Binder edits against the NTF2 domain of nuclear RNA export factor 3

The target is the NTF2 domain of human nuclear RNA export factor 3.

Target sequence: LVLQFLQQYYLIYDSGDRQGLLSAYHDEACFSLSIPFNPEDSAPSSFCKFFKDSRNIKILKDPYLRGELLKHTKLDIVDSLSALPKTQHDLSSFLVDMWYQTEWMLCFSVNGVFKEVEGQSQGSVLAFTRTFIATPGSSSSLCIVNDKLFV

Starting binder: SNNFTAEEKREATRLFDDLVAEIETKADNTDDPETKAYVYEFIGYYRDLFDQAVKEHKGYEAYFVVVDADDLKRLF

Here is the predicted structure of the unmutated complex.
Amino acid sequence: LVLQFLQQYYLIYDSGDRQGLLSAYHDEACFSLSIPFNPEDSAPSSFCKFFKDSRNIKILKDPYLRGELLKHTKLDIVDSLSALPKTQHDLSSFLVDMWYQTEWMLCFSVNGVFKEVEGQSQGSVLAFTRTFIATPGSSSSLCIVNDKLFV
Amino acid sequence: SNNFTAEEKREATRLFDDLVAEIETKADNTDDPETKAYVYEFIGYYRDLFDQAVKEHKGYEAYFVVVDADDLKRLF
Repeated sequence: LVLQFLQQYYLIYDSGDRQGLLSAYHDEACFSLSIPFNPEDSAPSSFCKFFKDSRNIKILKDPYLRGELLKHTKLDIVDSLSALPKTQHDLSSFLVDMWYQTEWMLCFSVNGVFKEVEGQSQGSVLAFTRTFIATPGSSSSLCIVNDKLFV
Repeated sequence: SNNFTAEEKREATRLFDDLVAEIETKADNTDDPETKAYVYEFIGYYRDLFDQAVKEHKGYEAYFVVVDADDLKRLF
């Protein structure tokens, strides 16, 4: 179930048109983005321009502002994802860790790598960690309630 | 919201309390008083959010708070 979800999710995510992800998100979903503390000491990436949106706990020491940086509504989430750099994920690299499970909720994380596919950082390989809270939908589908991306 | 039962609330509360206890232990063992102060401020913030989610029967939000508060471990 989780592996099929990830295959379908990243097929659309890497397709160049992330608007197709709207149906994957719950109406009350939220999204969190965290970016590494100091990218100047690492390979250049297109993610550096999103530091003002980052919820990275090492940088953002204000709980109120950390709450304000969450993206709410599936429209705003998909718009935010669409603004992020274009990617090609390496699904064979994915390591999935199941955190919690109930009859109405799956909480799991994915560790893996992707390649940036456009711009001056084209070809850069970056690691990511992403945590999903999702609810089973109809027909063996998952509906995302929380999406936490750490790049 | 969707069948967040009393038993499920107790389990989620145990998960959150265990997480907070682990983070408090790490904060109490740090030599940096500013980090300790920040961590305890966040613990208070997350406990308020968690308690409200349980009071409002919002299971997704309760588990979100656990997952989000887990980030405090990155300070150590």

All structures here are predicted, and each outcome comes from a computed interface score, not a measurement.

The first candidate puts phenylalanine in place of Tyr45, which lies in the binder's second helix and rests on target Pro63. It is far inferior to the start by the score, so the start remains the incumbent. The binder can no longer be placed reliably. Only a hydroxyl has gone, and the contacts do not explain why that costs so much.

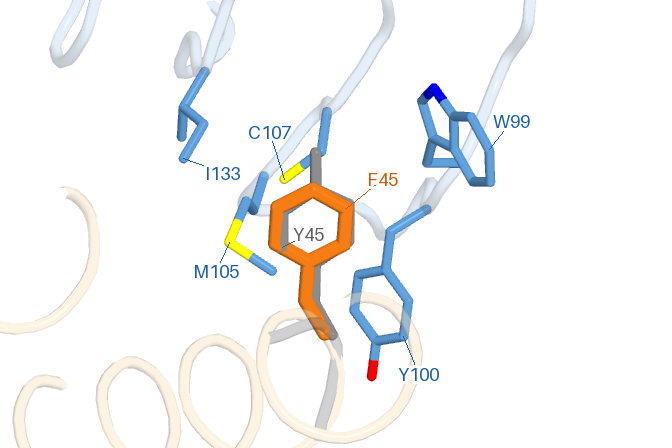
Phenylalanine in place of Tyr45, with the old binder overlaid on the new pose, the old side chain gray, the new one orange, and target residues including Trp99 and Tyr100 blue. Each close-up shows one of several predicted models, with close polar atoms joined by dashes; some don't hold up in repeat predictions, and the text doesn't count them.

The next candidate has methionine in place of both Phe42 and Tyr45. These second-helix rings share target Pro63, and Phe42 also touches target Ile57, Lys61 and Arg66. The result is far inferior. The binder adopts another pose, with Met42 on target Val145 and Met45 on target Met105 and Thr135. Losing both rings may unseat the helix, though neither edit can be blamed alone.

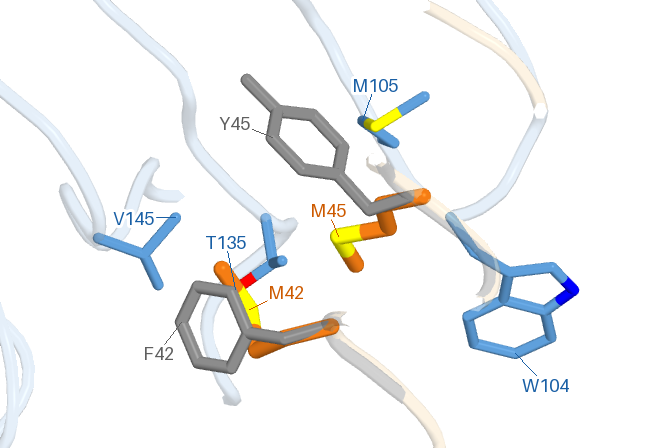
Methionine in place of Phe42 and Tyr45, with the old binder overlaid on the new pose, beside target Met105, Thr135 and Val145.

Glutamate goes in place of Tyr60, a third-helix residue that lies against target Trp104, Met105, Thr135 and Val145 and hydrogen-bonds to that threonine. By the score, this candidate is far inferior. No dependable pose emerges, probably because a charged side chain cannot replace a ring on this largely nonpolar patch.

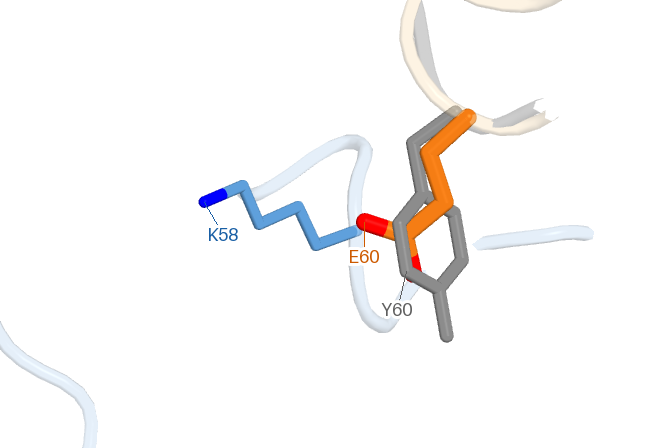
Glutamate in place of Tyr60, with the old binder overlaid on the new pose and target Lys58 drawn.

Another candidate puts glutamate in place of Asp68, which forms salt bridges from the third helix to target Arg55 and Arg66. It is inferior to the incumbent. Both bridges survive, while binder Glu41 leaves target Pro63 and a few contacts appear near target Trp99, Tyr100 and Trp104. The longer side chain may nudge the binder, but the contacts offer no clear cause.

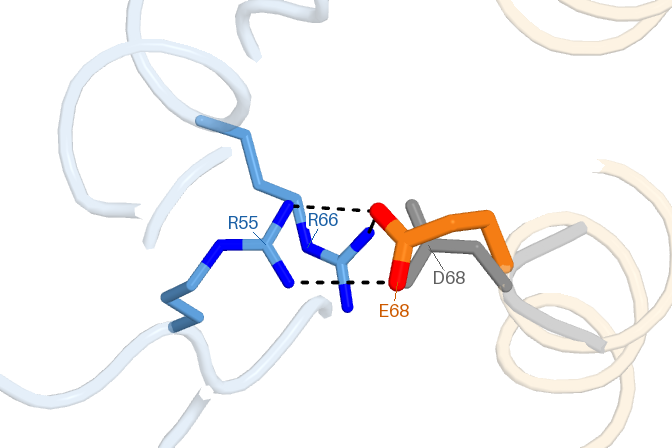
Glutamate in place of Asp68, with target Arg55 and Arg66.

Next come glutamine in place of Phe42 and methionine in place of Arg74. The former ring sits by target Pro63, and the third-helix arginine lies on target Phe150. This pair proves inferior. Met74 touches target Ile57 and Phe150, but Gln42 only grazes Pro63, and binder Tyr46 loses its hydrogen bond to target Arg66. A polar amide may suit the proline surface poorly, though the two edits are not separated.

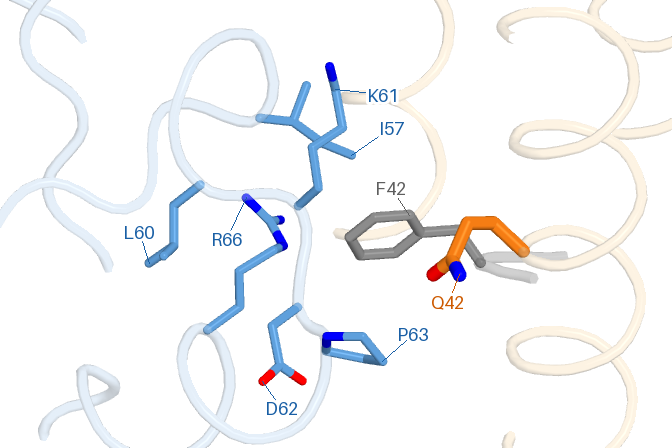
Glutamine in place of Phe42, near target Ile57, Lys61, Pro63 and Arg66.

The following candidate combines aspartate in place of Glu8, valine in place of Leu15 and methionine in place of Tyr63. In the first helix, Glu8 hydrogen-bonds to target Trp104 and Leu15 touches target Tyr100. In the third, Tyr63 meets target Tyr100, Trp104 and Met105. The combination is superior by the score and becomes the incumbent.

Asp8 keeps the bond to Trp104, adds one to the backbone of Tyr100 and touches target Thr102. Val15 rests on target Trp99, and Met63 fits among target Trp99, Tyr100, Met105 and Cys107. Smaller or more flexible side chains plausibly let both helices settle against the target's sheet, but the credit belongs to the set.

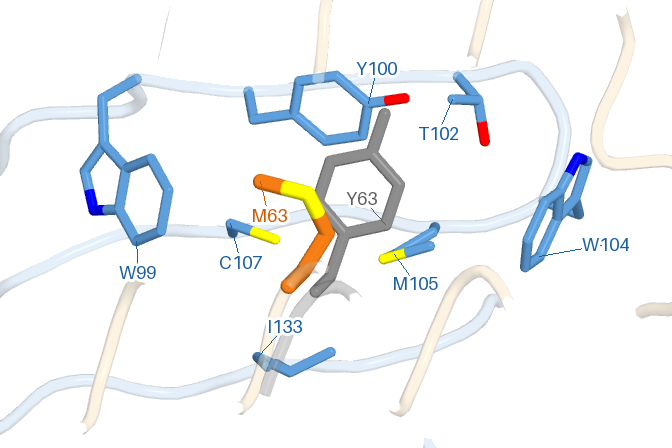
Methionine in place of Tyr63, among target Trp99, Tyr100, Met105 and Cys107.

Methionine now goes in place of Leu72, a third-helix contact with target Ile57. The score is essentially unchanged, and the incumbent stays. Met72 merely brushes Ile57. Binder Glu41 regains target Pro63 but nears the like-charged target Asp62, and binder Asp8 loses its bond to target Trp104. Small gains and losses may cancel.

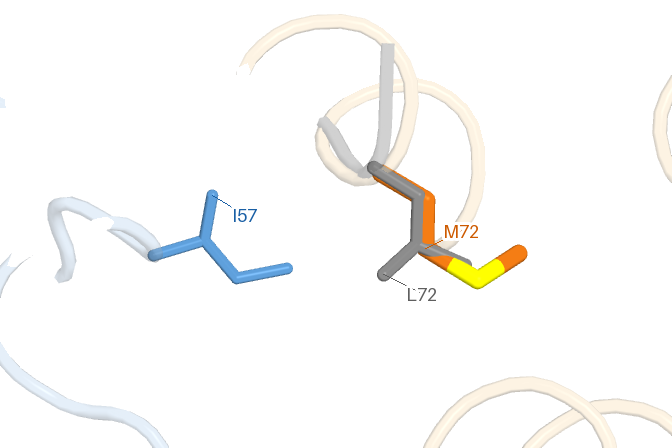
Methionine in place of Leu72, beside target Ile57.

Another candidate carries leucine in place of Glu22, phenylalanine in place of Tyr60 and glutamate in place of Asp68. Glu22, in the first helix, has no lasting target contact, while Tyr60 bonds to target Thr135 and Asp68 pairs with target Arg55 and Arg66. It comes out about level and is not kept. Leu22 stays off the target, Phe60 covers much the same patch without the hydrogen bond, and Glu68 keeps both bridges. The earlier cost of Glu68 may therefore depend on context or be offset here.

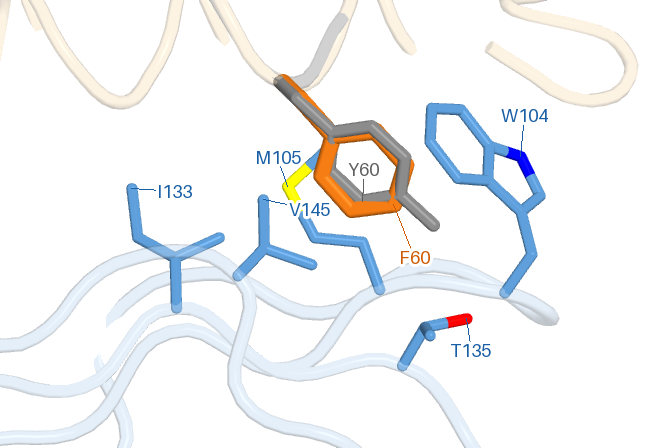
Phenylalanine in place of Tyr60, with target Trp104, Met105, Ile133, Thr135 and Val145.

Glutamine in place of Glu11, which touches target Tyr100 from the first helix, is paired with phenylalanine in place of Tyr60, the partner of target Thr135. The score hardly moves, leaving the incumbent in place. Gln11 still meets Tyr100, and Phe60 retains the ring's packing, which suggests that the ring matters more than its hydroxyl.

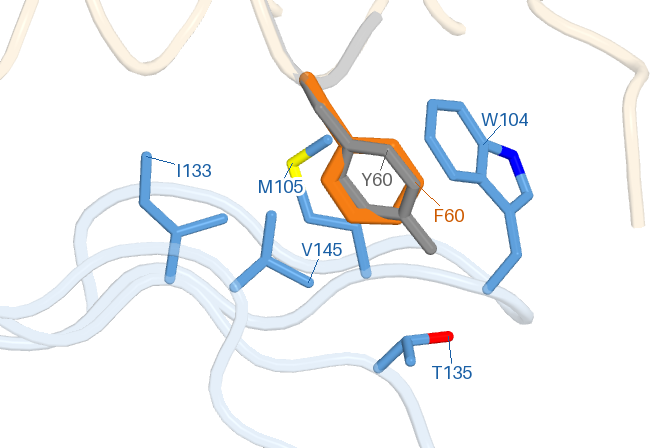
Phenylalanine in place of Tyr60, near target Trp104, Met105 and Thr135.

The next candidate joins glutamine in place of Glu11, beside target Tyr100, with serine in place of Phe64, a third-helix ring on target Leu70 and Asn146. It is slightly superior, and both edits carry forward. Gln11 only skims target Tyr100 and Gln101, while Ser64 hydrogen-bonds to Asn146. A small hydroxyl-bearing residue may suit that amide better than a ring, although serine is not tested alone.

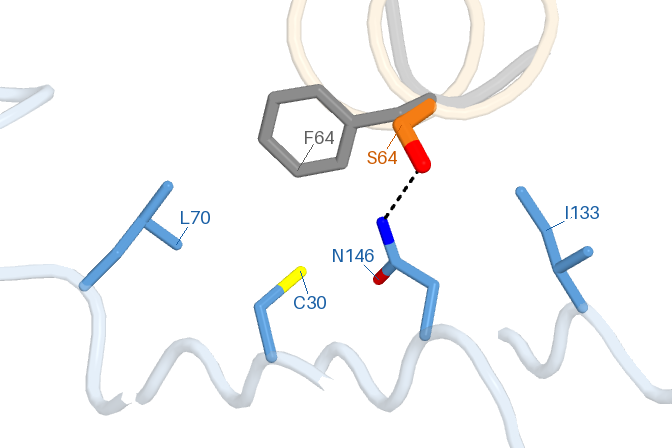
Serine in place of Phe64, with target Leu70 and Asn146.

Methionine in place of Phe42 is then tried by itself, replacing the ring that touches target Ile57, Lys61, Pro63 and Arg66. Superior by the score, this candidate takes over as incumbent. Met42 packs only against Pro63, while binder Tyr38 gains packing on Ile57. A flexible nonpolar chain may cover the proline while leaving its neighbour room. The earlier double-methionine result thus probably owed more to losing binder Tyr45, though the background differed.

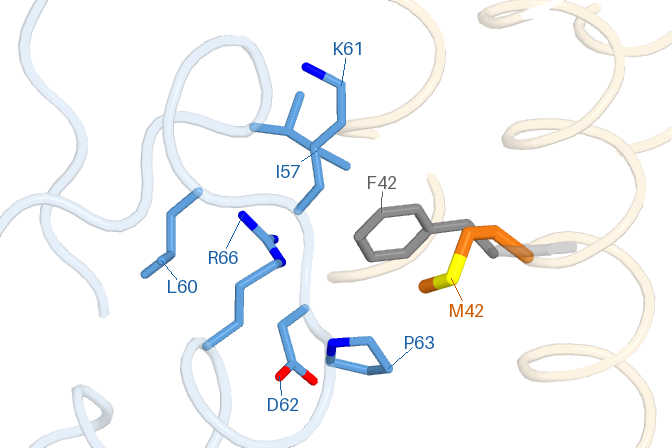
Methionine in place of Phe42, near target Ile57, Lys61, Pro63 and Arg66.

Valine in place of Met42 comes with tyrosine in place of Arg74 and glutamine in place of Leu75. Met42 touches target Pro63, Arg74 touches target Phe150, and Leu75, late in the third helix, touches target Ile57 and Lys58. The candidate is inferior. Val42 and Tyr74 keep those partners, but Gln75 shifts to target Asn56, Ile59 and Leu60, hydrogen-bonding to the asparagine. Binder Tyr38 also leaves Ile57, so reduced nonpolar cover there is one possible cause.

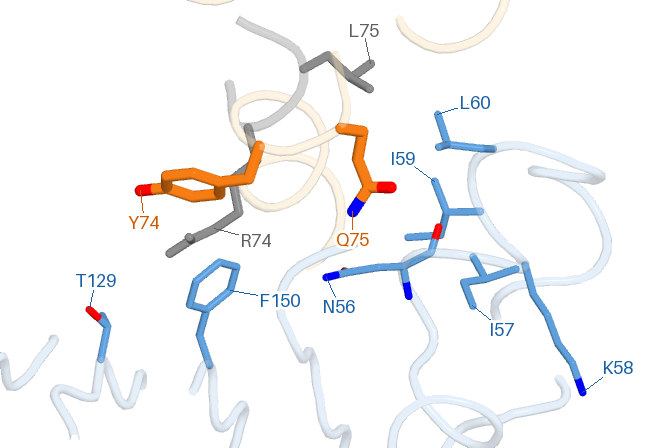
Glutamine in place of Leu75 and tyrosine in place of Arg74, with target Asn56, Ile57 and Phe150.

At the binder's amino-terminal loop, valine goes in place of Ser1, which lightly touches target Trp104. By the score, the edit is inferior. Val1 makes no consistent contact with the target, and so small a change leaves the result unexplained.

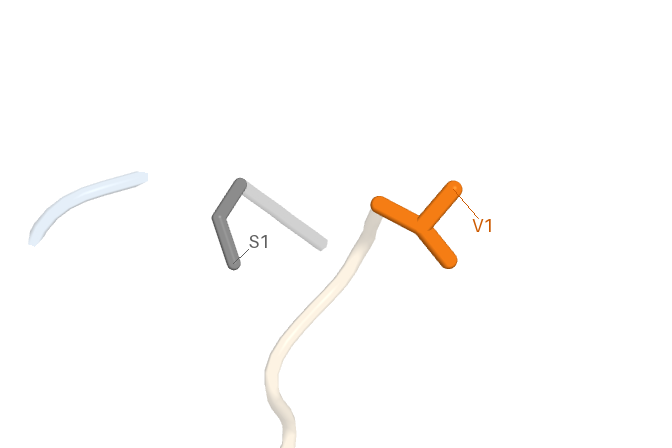
Valine in place of Ser1, with the old binder overlaid on the new pose and no target residue near enough to draw.

A further candidate has glutamate in place of binder Lys58, a loop residue without a stable target contact, and phenylalanine in place of Tyr60, which bonds to target Thr135. It roughly ties with the incumbent and is set aside. Glu58 finds no partner, and Phe60 again preserves the packing, apparently making the hydrogen bond dispensable.

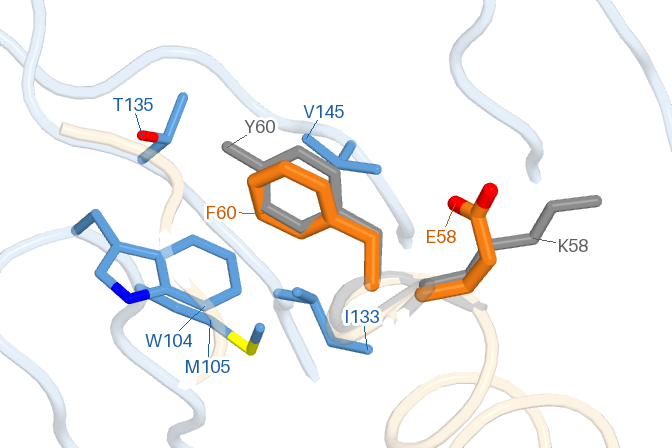
Phenylalanine in place of Tyr60 and glutamate in place of binder Lys58, with target Trp104, Met105 and Thr135.

The best design carries Asp8, Gln11, Val15, Met42, Met63 and Ser64. It is far superior to the start by the score, and its interface is predicted with confidence.

Final binder: SNNFTAEDKRQATRVFDDLVAEIETKADNTDDPETKAYVYEMIGYYRDLFDQAVKEHKGYEAMSVVVDADDLKRLF

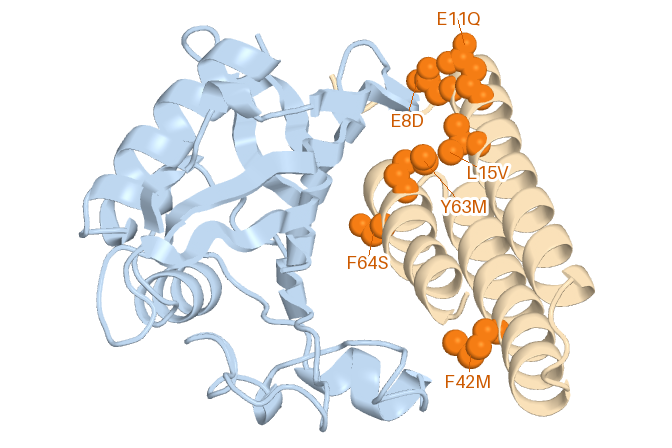
The whole final complex, with the target pale blue, the binder pale orange and side chains that differ from the start as orange spheres.

The predictions favor a binder whose third helix carries most of the interface. That helix presents an aromatic ring at position 60 to target Trp104 and Met105, and nonpolar side chains at 63, 66 and 67 to target Trp99. It offers a small polar residue at 64 to target Asn146, aspartates at 68 and 71 to the cluster of target Arg55, Arg66 and Lys148, and nonpolar residues at 72 and 75 to target Ile57.

On the second helix, the predictions favor methionine at 42 and tyrosine at 45 against target Pro63, with binder Tyr38 alongside. On the first, they favor the shorter Asp8 and Val15, as a set with binder Met63. They disfavor glutamate at 60, replacing Tyr45 and valine at 1. With less certainty, they also disfavor lengthening Asp68, glutamine or valine at 42, and glutamine at 75.